# Substitutions in a nanobody modelled against a toxin

The target is a toxin, or possibly one domain of it: MAVYKLSEQAQAKLIDIYEYSLLNFGERQADAYYMSLHETFERLVQSPSIGRQFHEFRRHQHNQHIIFYEPIDEGIKITLIFHHSENIDAKFR

The starting nanobody, numbered sequentially like the target: EVQLVESGGGVVQPGGSLRLSCVASRIILEYGLIAWYRQTPGNQRDWLATIIGETYTRYADSVKGRFTVSRDNAKNTVYLQMNSLRPEDTALYYCRDKVRGYWGQGTLVTVSS

In silico complex, binder last:
Amino acid sequence: MAVYKLSEQAQAKLIDIYEYSLLNFGERQADAYYMSLHETFERLVQSPSIGRQFHEFRRHQHNQHIIFYEPIDEGIKITLIFHHSENIDAKFR
Amino acid sequence: EVQLVESGGGVVQPGGSLRLSCVASRIILEYGLIAWYRQTPGNQRDWLATIIGETYTRYADSVKGRFTVSRDNAKNTVYLQMNSLRPEDTALYYCRDKVRGYWGQGTLVTVSS
Repeated sequence: MAVYKLSEQAQAKLIDIYEYSLLNFGERQADAYYMSLHETFERLVQSPSIGRQFHEFRRHQHNQHIIFYEPIDEGIKITLIFHHSENIDAKFR
Repeated sequence: EVQLVESGGGVVQPGGSLRLSCVASRIILEYGLIAWYRQTPGNQRDWLATIIGETYTRYADSVKGRFTVSRDNAKNTVYLQMNSLRPEDTALYYCRDKVRGYWGQGTLVTVSS
């Protein structure tokens, strides 16, 4: 069964997203958003072609965030997650 | 089917320690959002601690410094190490997978002299 794996950077970003949501919108919202991200990761596992090609990665937008991922033997690897307002080109240098 | 099973509860004297376990028999907890709660009769469940992944932990003020949450991904287990226990820590202790909304059935901790 295919699975997703998160890079160290993606894991750190998920925690940052959770903390931001908790502080600004409360625990219920933070939990819901964290769950919705994992639901999207599961959808990307099942249908990796949904994301647009971006260099050697694929990219998929989830609300305010852009998820970058690539194929691996076990399924996909979520490599990076950025807020849509970040300078994405600078992050790939 | 996803299940969470708590264990490690028991009777302990004030000042003692216990280690609770939460085993997820059918889920992968590697990126999970797992929290510990406790409940006394007639009251709401009180949040105690949260662990996200391997490195992020949060604690309620009432247990900060005394309780430590950790995980062992190879065993699909989250632990709650409880030190310097007090009579007010007597409660039914639950773990929860907040991503999927599942609760365990609870394990009883009694702190009594």

All structures and binding outcomes here are computed predictions, not measurements.

## 1. p.Leu33Tyr, p.Arg58Met

Q: What happens to predicted binding if we give these substitutions to the working design, our best so far?

A: It gets much weaker. The binder's Leu33 (CDR1) rests against target Tyr18, Asp31 and Tyr34, and its Arg58 (CDR2) against target Leu22. The variant has no reliable pose, so we cannot trace the loss to either substitution.

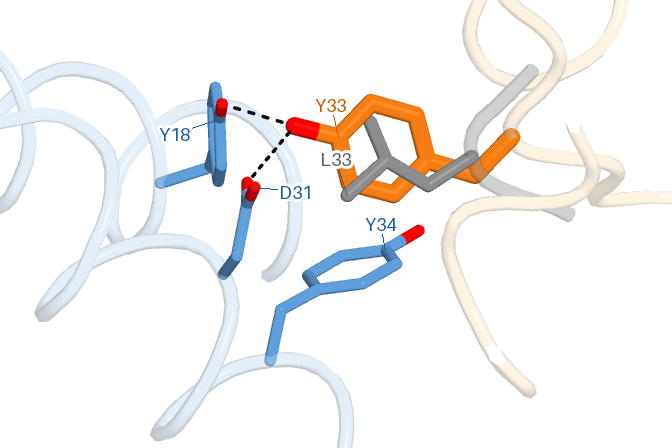
p.Leu33Tyr with target Tyr18, Asp31 and Tyr34; close-ups show old side chains gray, new ones orange and target residues blue. Dashes in these pictures mark polar contacts in a single prediction; the text goes by what most predictions agree on, which may be fewer bonds.

## 2. p.Lys98Arg

Q: True or false: p.Lys98Arg changes predicted binding very little.

A: False; it deteriorates. Lys98 in CDR3 forms salt bridges with target Glu27 and Asp31. Arginine keeps them and also leans against Glu27, so the contacts do not explain the loss.

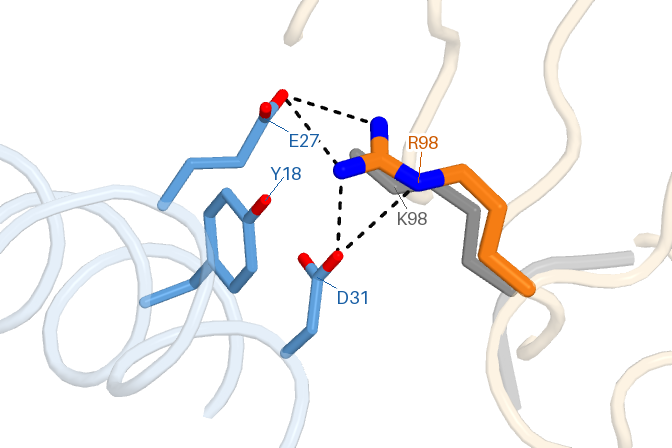
p.Lys98Arg with target Tyr18, Glu27 and Asp31.

## 3. p.Thr55Gln, p.Val99Phe

Q: Would this pair bind any differently from the working design?

A: Yes, more weakly, the model says. Thr55 in CDR2 grazes target Ile15, whereas glutamine finds no lasting contact. Val99 in CDR3 sits against target Tyr34, Met35 and His38; phenylalanine loses Tyr34. The ring may fit poorly, though either substitution could be responsible.

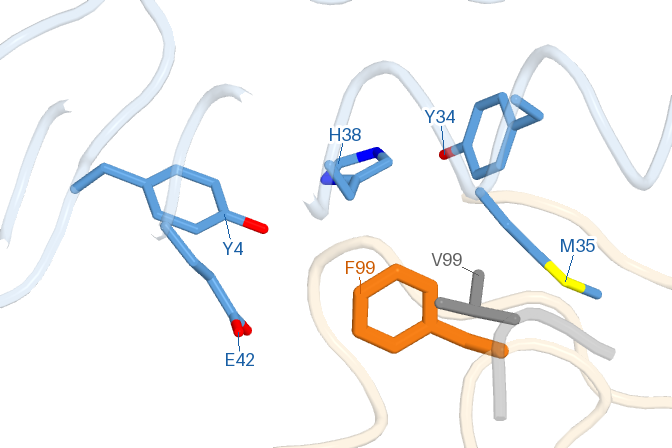
p.Val99Phe with target Tyr4, Tyr34, Met35, His38 and Glu42.

## 4. p.Tyr31Phe, p.Thr55Gln, p.Tyr56Lys, p.Val99His

Q: What happens to predicted binding with these substitutions together?

A: It falls sharply. Tyr31 in CDR1 touches target Tyr4, Lys5, Leu6, Gln11 and His38, hydrogen-bonds to the Leu6 backbone, and bonds through its own backbone to target Tyr34. Tyr56 in CDR2 lies against target Ile15 and Glu19. With these and the binder's Thr55 and Val99 replaced, no dependable pose emerges, and the cause stays open.

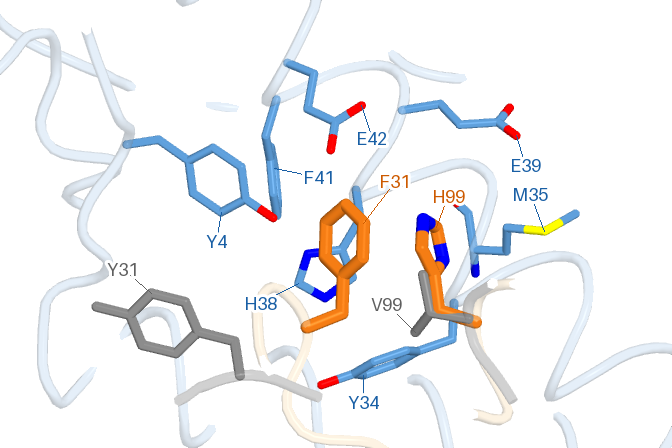
p.Tyr31Phe and p.Val99His, laid onto the earlier design's pose, with target Tyr4, Tyr34, Met35, His38 and Glu42.

## 5. p.Arg58Trp

Q: True or false: p.Arg58Trp has little effect on modelled binding.

A: False; it deteriorates badly. This substitution alone leaves the model unable to place the binder convincingly. A broad, rigid, uncharged ring is presumably a poor stand-in for the flexible, positive arginine beside target Leu22.

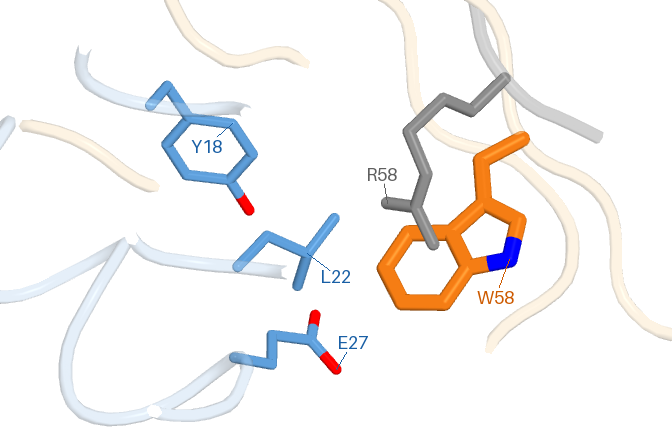
p.Arg58Trp with target Tyr18, Leu22 and Glu27.

## 6. p.Tyr31Trp, p.Thr55Glu

Q: Would we expect this variant to bind any differently?

A: Yes, more weakly. Trp31 retains target Leu6, Gln11, His38 and the backbone bond to Tyr34, but loses Tyr4, Lys5 and the hydrogen bond to Leu6. Glu55 gives up the light touch on target Ile15. Tyrosine's shape and hydroxyl may matter, but the effects are not separated.

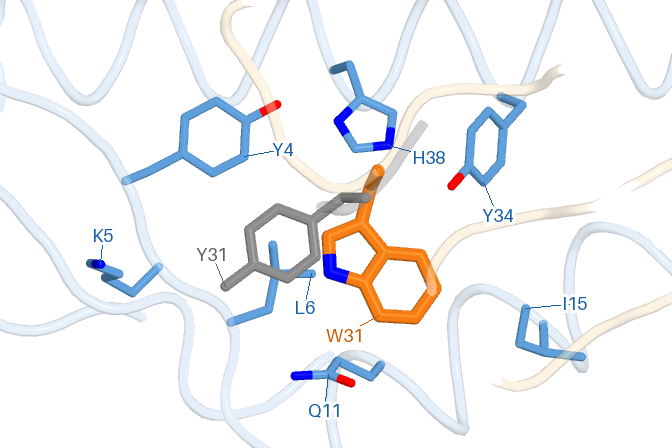
p.Tyr31Trp with target Tyr4, Lys5, Leu6, Gln11, Tyr34 and His38.

## 7. p.Tyr56Pro

Q: What does p.Tyr56Pro do to predicted binding?

A: It weakens it. Tyrosine reaches target Ile15 and Glu19, while proline holds on to nothing. Its small ring probably leaves this helical surface uncovered, and may constrain CDR2 too.

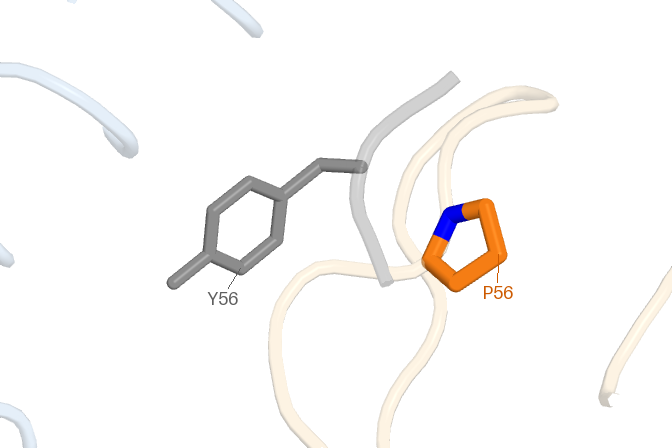
p.Tyr56Pro, with the old binder laid onto the new pose and no target residue near enough to draw.

## 8. p.Arg58Met, p.Val99Phe

Q: True or false: this pair leaves computed binding about the same.

A: False; it drops steeply. No trustworthy pose remains to show what becomes of the contacts with target Leu22, Tyr34, Met35 and His38. The binder still docked with Phe99 in variant 3, but has done so in neither Met58 variant, so suspicion falls on losing Arg58.

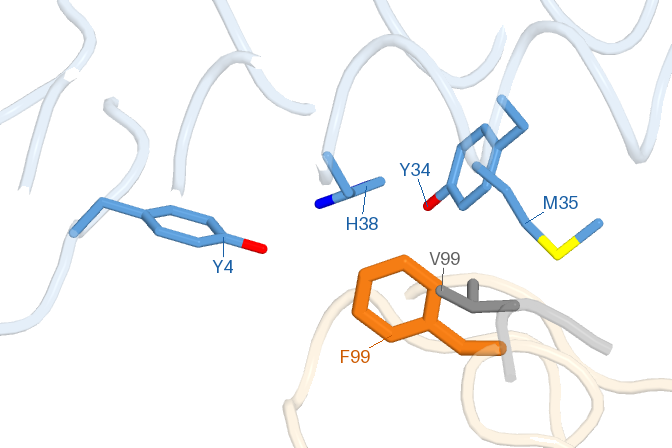
p.Val99Phe with target Tyr4, Tyr34, Met35 and His38.

## 9. p.Tyr31Ile, p.Ile52Val, p.Tyr56Asn, p.Arg58Lys

Q: Would these substitutions alter predicted binding?

A: Yes, it becomes far weaker. Ile52 in CDR2 nestles against target Ile15, Tyr18 and Tyr34, and it shrinks here along with the binder's Tyr31, Tyr56 and Arg58. That may remove too much contact surface, but without a credible pose we cannot tell.

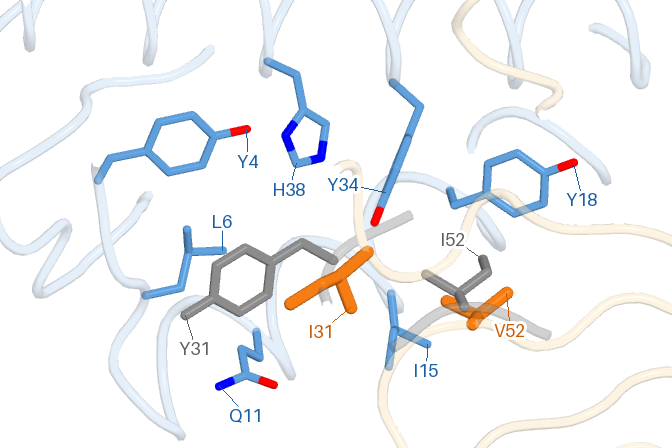
p.Tyr31Ile and p.Ile52Val, laid onto the earlier design's pose, with target Leu6, Ile15, Tyr18, Tyr34 and His38.

## 10. p.Arg58Gln

Q: What happens to modelled binding if we go with p.Arg58Gln?

A: It gets weaker. Where arginine lies along target Leu22, glutamine only brushes Leu22 and Tyr18. Since tryptophan also loses ground, the site seems to favor arginine's particular reach and charge over size alone.

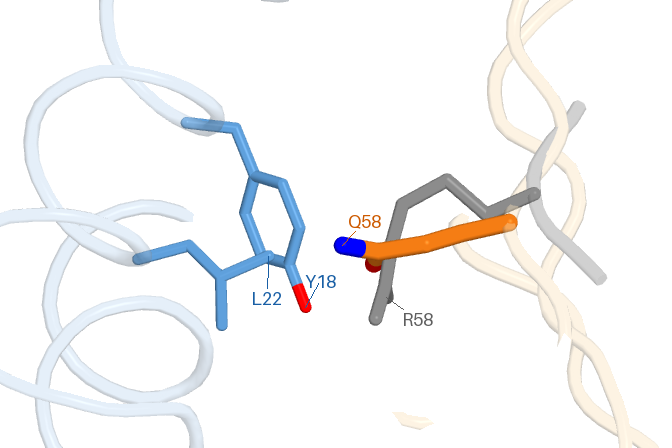
p.Arg58Gln with target Tyr18 and Leu22.

## 11. p.Tyr56Trp

Q: True or false: p.Tyr56Trp makes little difference to predicted binding.

A: False; it improves, and this becomes the working design. Tyrosine touches target Ile15 and Glu19, whereas tryptophan spreads over Ile15, Tyr18 and Leu22. The larger ring probably buries more of this hydrophobic helix face, which also fits the result with proline.

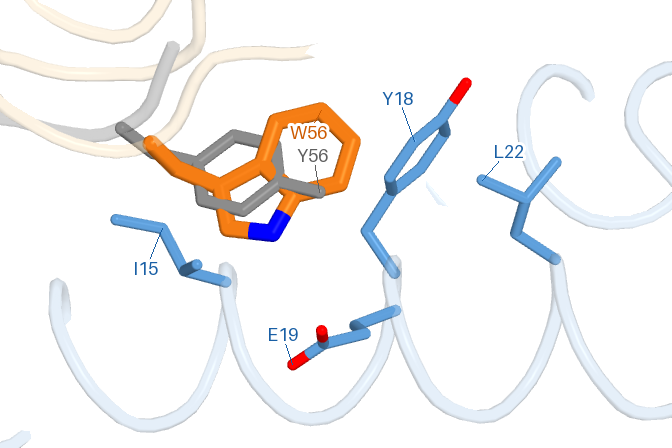
p.Tyr56Trp with target Ile15, Tyr18, Glu19 and Leu22.

## 12. p.Gly53Phe, p.Val99Met

Q: Would this pair bind any differently from the working design?

A: Yes, much more strongly in the prediction, and we carry both forward. Gly53 in CDR2 has no stable contact, but phenylalanine settles against target Leu6, Gln11, Leu14 and Ile15. Val99, by now touching only target Tyr34, adds His38 as methionine.

Nearby, the binder's Trp56 gains contact and a hydrogen bond with target Glu19, while its Tyr31 leaves target Gln11 and its Ile52 leaves target Ile15. Filling a largely hydrophobic patch with Phe53 is the likeliest explanation, though that substitution is not tested alone.

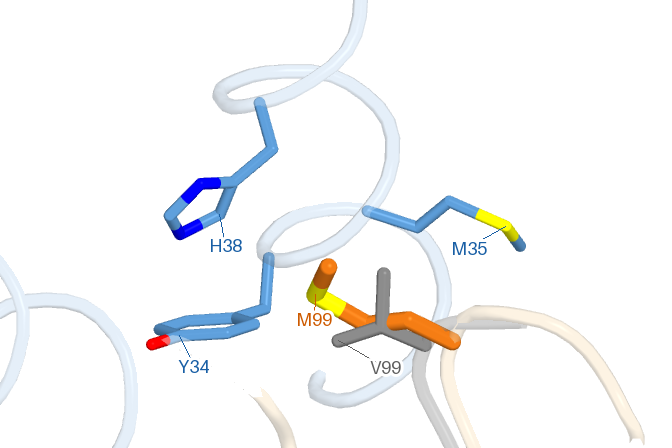
p.Val99Met with target Tyr34, Met35 and His38.

## 13. p.Ile34Thr, p.Thr55Ser, p.Met99Val, p.Arg100Lys

Q: What happens to predicted binding with this combination?

A: It improves, and the whole set enters the working design. In CDR3, Arg100 has lost its starting salt bridge to target Glu42, and lysine restores it. Returning to Val99 adds target Met35 to Tyr34 and His38. The binder's position 34 stays out of contact, and Ser55 skims target Ile15 as threonine did.

CDR1 shifts too. Glu30 gains target Tyr4 and takes over the Leu6 backbone bond from Tyr31, which leaves target Lys5 and Leu6 and bonds through its backbone to His38. The CDR3 contacts plausibly help, but the credit stays shared.

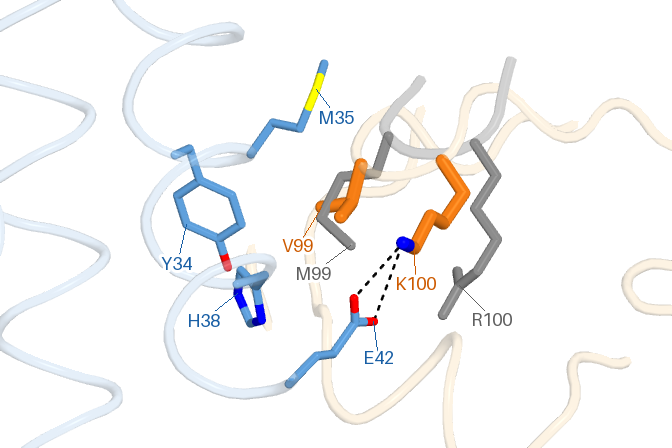
p.Met99Val and p.Arg100Lys with target Tyr34, Met35, His38 and Glu42.

## 14. p.Leu33Tyr, p.Val99Pro

Q: True or false: this pair hardly changes modelled binding.

A: False; it deteriorates greatly. Leu33 sits firmly against target Tyr18 and Tyr34, while tyrosine only skims these and Asp31. Pro99 keeps target Met35 but trades Tyr34 and His38 for Asp31. The binder's Tyr31 gains target Met35, yet Lys98 loses its salt bridges and Trp56 its hydrogen bond. Crowding at position 33 or a distorted CDR3 could be the cause.

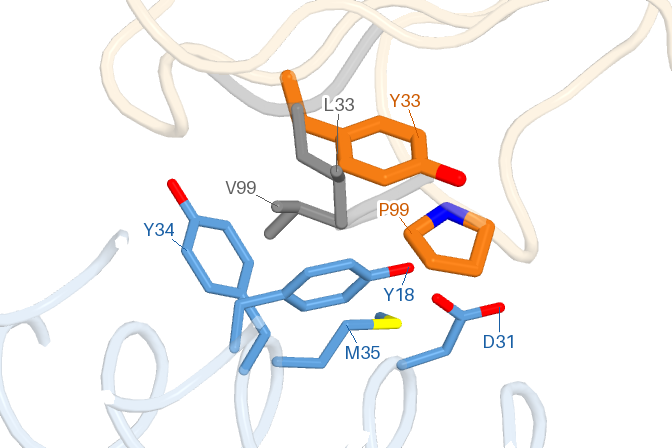
p.Val99Pro and p.Leu33Tyr, with the old binder laid onto the new pose, beside target Tyr18, Asp31, Tyr34 and Met35.

## 15. p.Ile27Val, p.Phe53Ile

Q: Would we expect these substitutions to change binding?

A: Yes, it becomes much weaker. Ile53 keeps target Gln11 and Ile15 but misses Leu6 and Leu14, and Val27 in CDR1 loses a faint contact with target Tyr4. The binder's Glu30 lets go of target Tyr4 and the Leu6 bond, while its Tyr31 slips from target His38 back to Lys5 and Leu6. Phenylalanine's reach is probably the main loss, though it is not isolated.

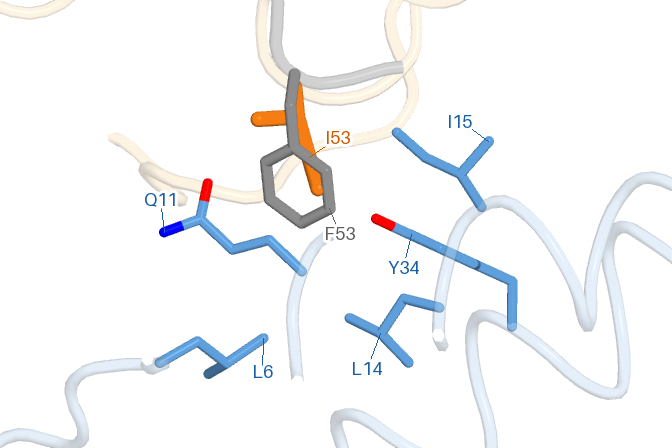
p.Phe53Ile with target Leu6, Gln11, Leu14, Ile15 and Tyr34.

## 16. p.Gly32Leu

Q: What does p.Gly32Leu do to computed binding?

A: It weakens it greatly. Gly32 in CDR1 just reaches target Tyr34, and leucine holds no contact. The binder's Glu30 again loses target Tyr4 and the Leu6 bond, while its Tyr31 returns to target Lys5 and Leu6, dropping a hydrogen bond to Glu42. The loop may need glycine's small size or backbone freedom.

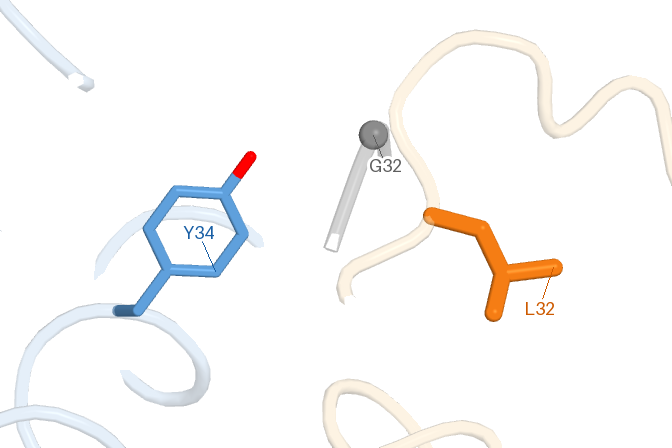
p.Gly32Leu with target Tyr34.

## 17. p.Ile52Met

Q: True or false: predicted binding changes very little with p.Ile52Met.

A: False; it declines. Methionine touches target Ile15, Tyr18 and Tyr34 just as isoleucine does, so these contacts do not explain it. The binder's Glu30 and Tyr31 shift as in variant 15, hinting that the compact, branched isoleucine seats the binder better.

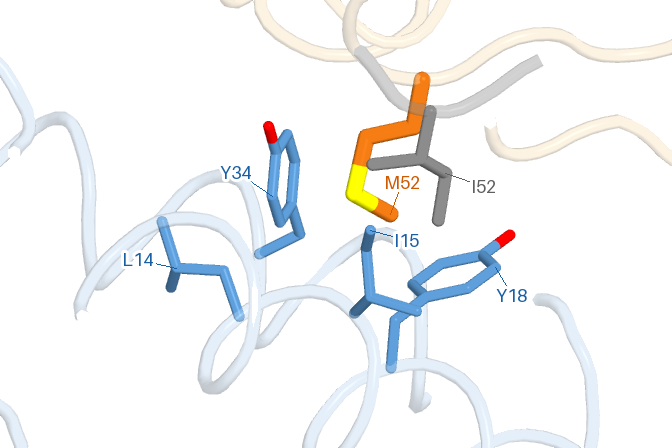
p.Ile52Met with target Leu14, Ile15, Tyr18 and Tyr34.

## 18. p.Gly32Lys, p.Ile52Met, p.Phe53Val, p.Arg58Lys

Q: Would this variant bind any differently in the model?

A: Yes, far more weakly. Lys32 gains a salt bridge to target Glu42 and Met52 keeps its neighbors, but Val53 retains only target Ile15. Arg58, which now pairs with target Glu27 besides touching Leu22, loses both as lysine. CDR1 rearranges again, with Glu30 bridging to target Lys5. The new salt bridges apparently cannot offset the combined losses.

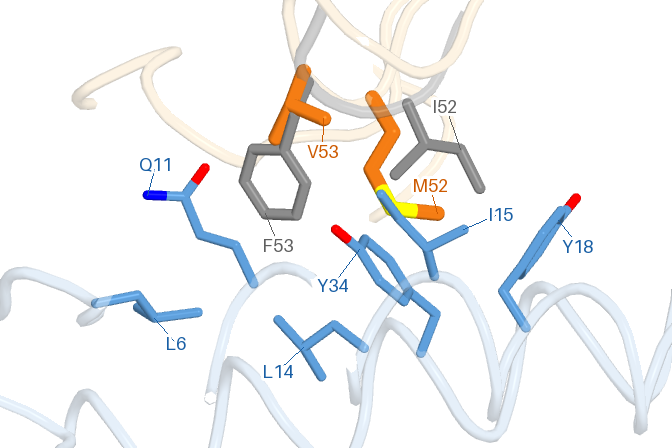
p.Ile52Met and p.Phe53Val with target Leu6, Gln11, Leu14, Ile15, Tyr18 and Tyr34.

## 19. p.Tyr31Phe, p.Glu54Ile

Q: What happens to predicted binding if we go with this pair?

A: It gets much weaker. Phe31 keeps target Tyr4 and His38 and adds Leu6, but loses the hydrogen bond to Glu42 and the backbone bond to His38. Position 54 in CDR2 has no lasting contact either way. The binder's Glu30 also loses its bond to target Leu6, and its Arg58 the bridge to target Glu27. The missing hydroxyl is a reasonable suspect, although Ile54 could act indirectly.

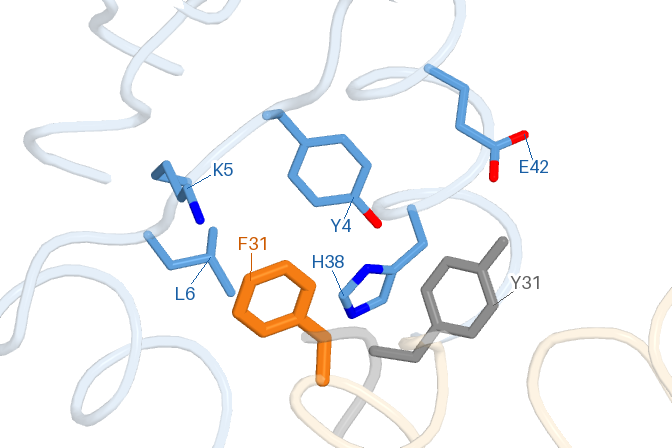
p.Tyr31Phe with target Tyr4, Lys5, Leu6, His38 and Glu42.

## What this target wants

The best design is variant 13, which differs from the start by p.Ile34Thr, p.Gly53Phe, p.Thr55Ser, p.Tyr56Trp and p.Arg100Lys. It is predicted to bind far better, with a confidently modelled interface.

Its sequence: EVQLVESGGGVVQPGGSLRLSCVASRIILEYGLTAWYRQTPGNQRDWLATIIFESWTRYADSVKGRFTVSRDNAKNTVYLQMNSLRPEDTALYYCRDKVKGYWGQGTLVTVSS

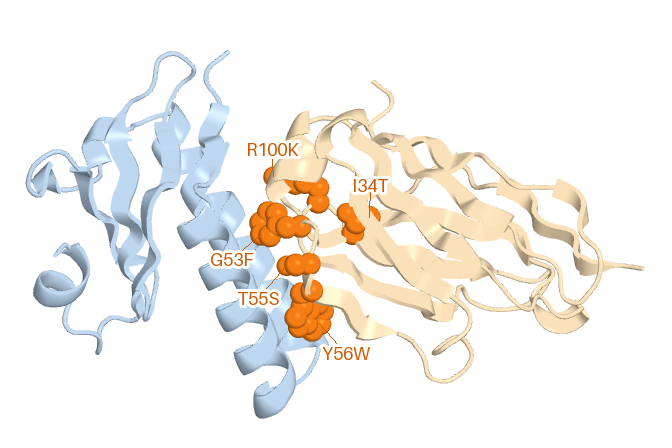
The whole final complex, with the target pale blue, the binder pale orange and side chains that differ from the start as orange spheres.

The predictions favor large aromatic rings in CDR2: Phe53 against target Leu6, Gln11, Leu14 and Ile15, and Trp56 across target Ile15, Tyr18 and Leu22. Around target Tyr34, they favor compact, branched side chains, namely the binder's Leu33, Ile52 and Val99.

Positive groups suit the target's acidic residues in these models, with Arg58 facing Glu27, Lys98 facing Glu27 and Asp31, and Lys100 facing Glu42. In CDR1, the predictions favor Glu30 along the target's Tyr4 to Leu6 strand, Tyr31 bonding to target His38 and Glu42, and glycine at position 32.

They argue against replacing the binder's Arg58, shrinking its positions 53 or 56, adding bulk at 32 or 33, or placing rings at 99, though several of these warnings rest on combined substitutions. Even conservative swaps such as p.Lys98Arg and p.Ile52Met weaken predicted binding, so keeping the same neighbors is not enough.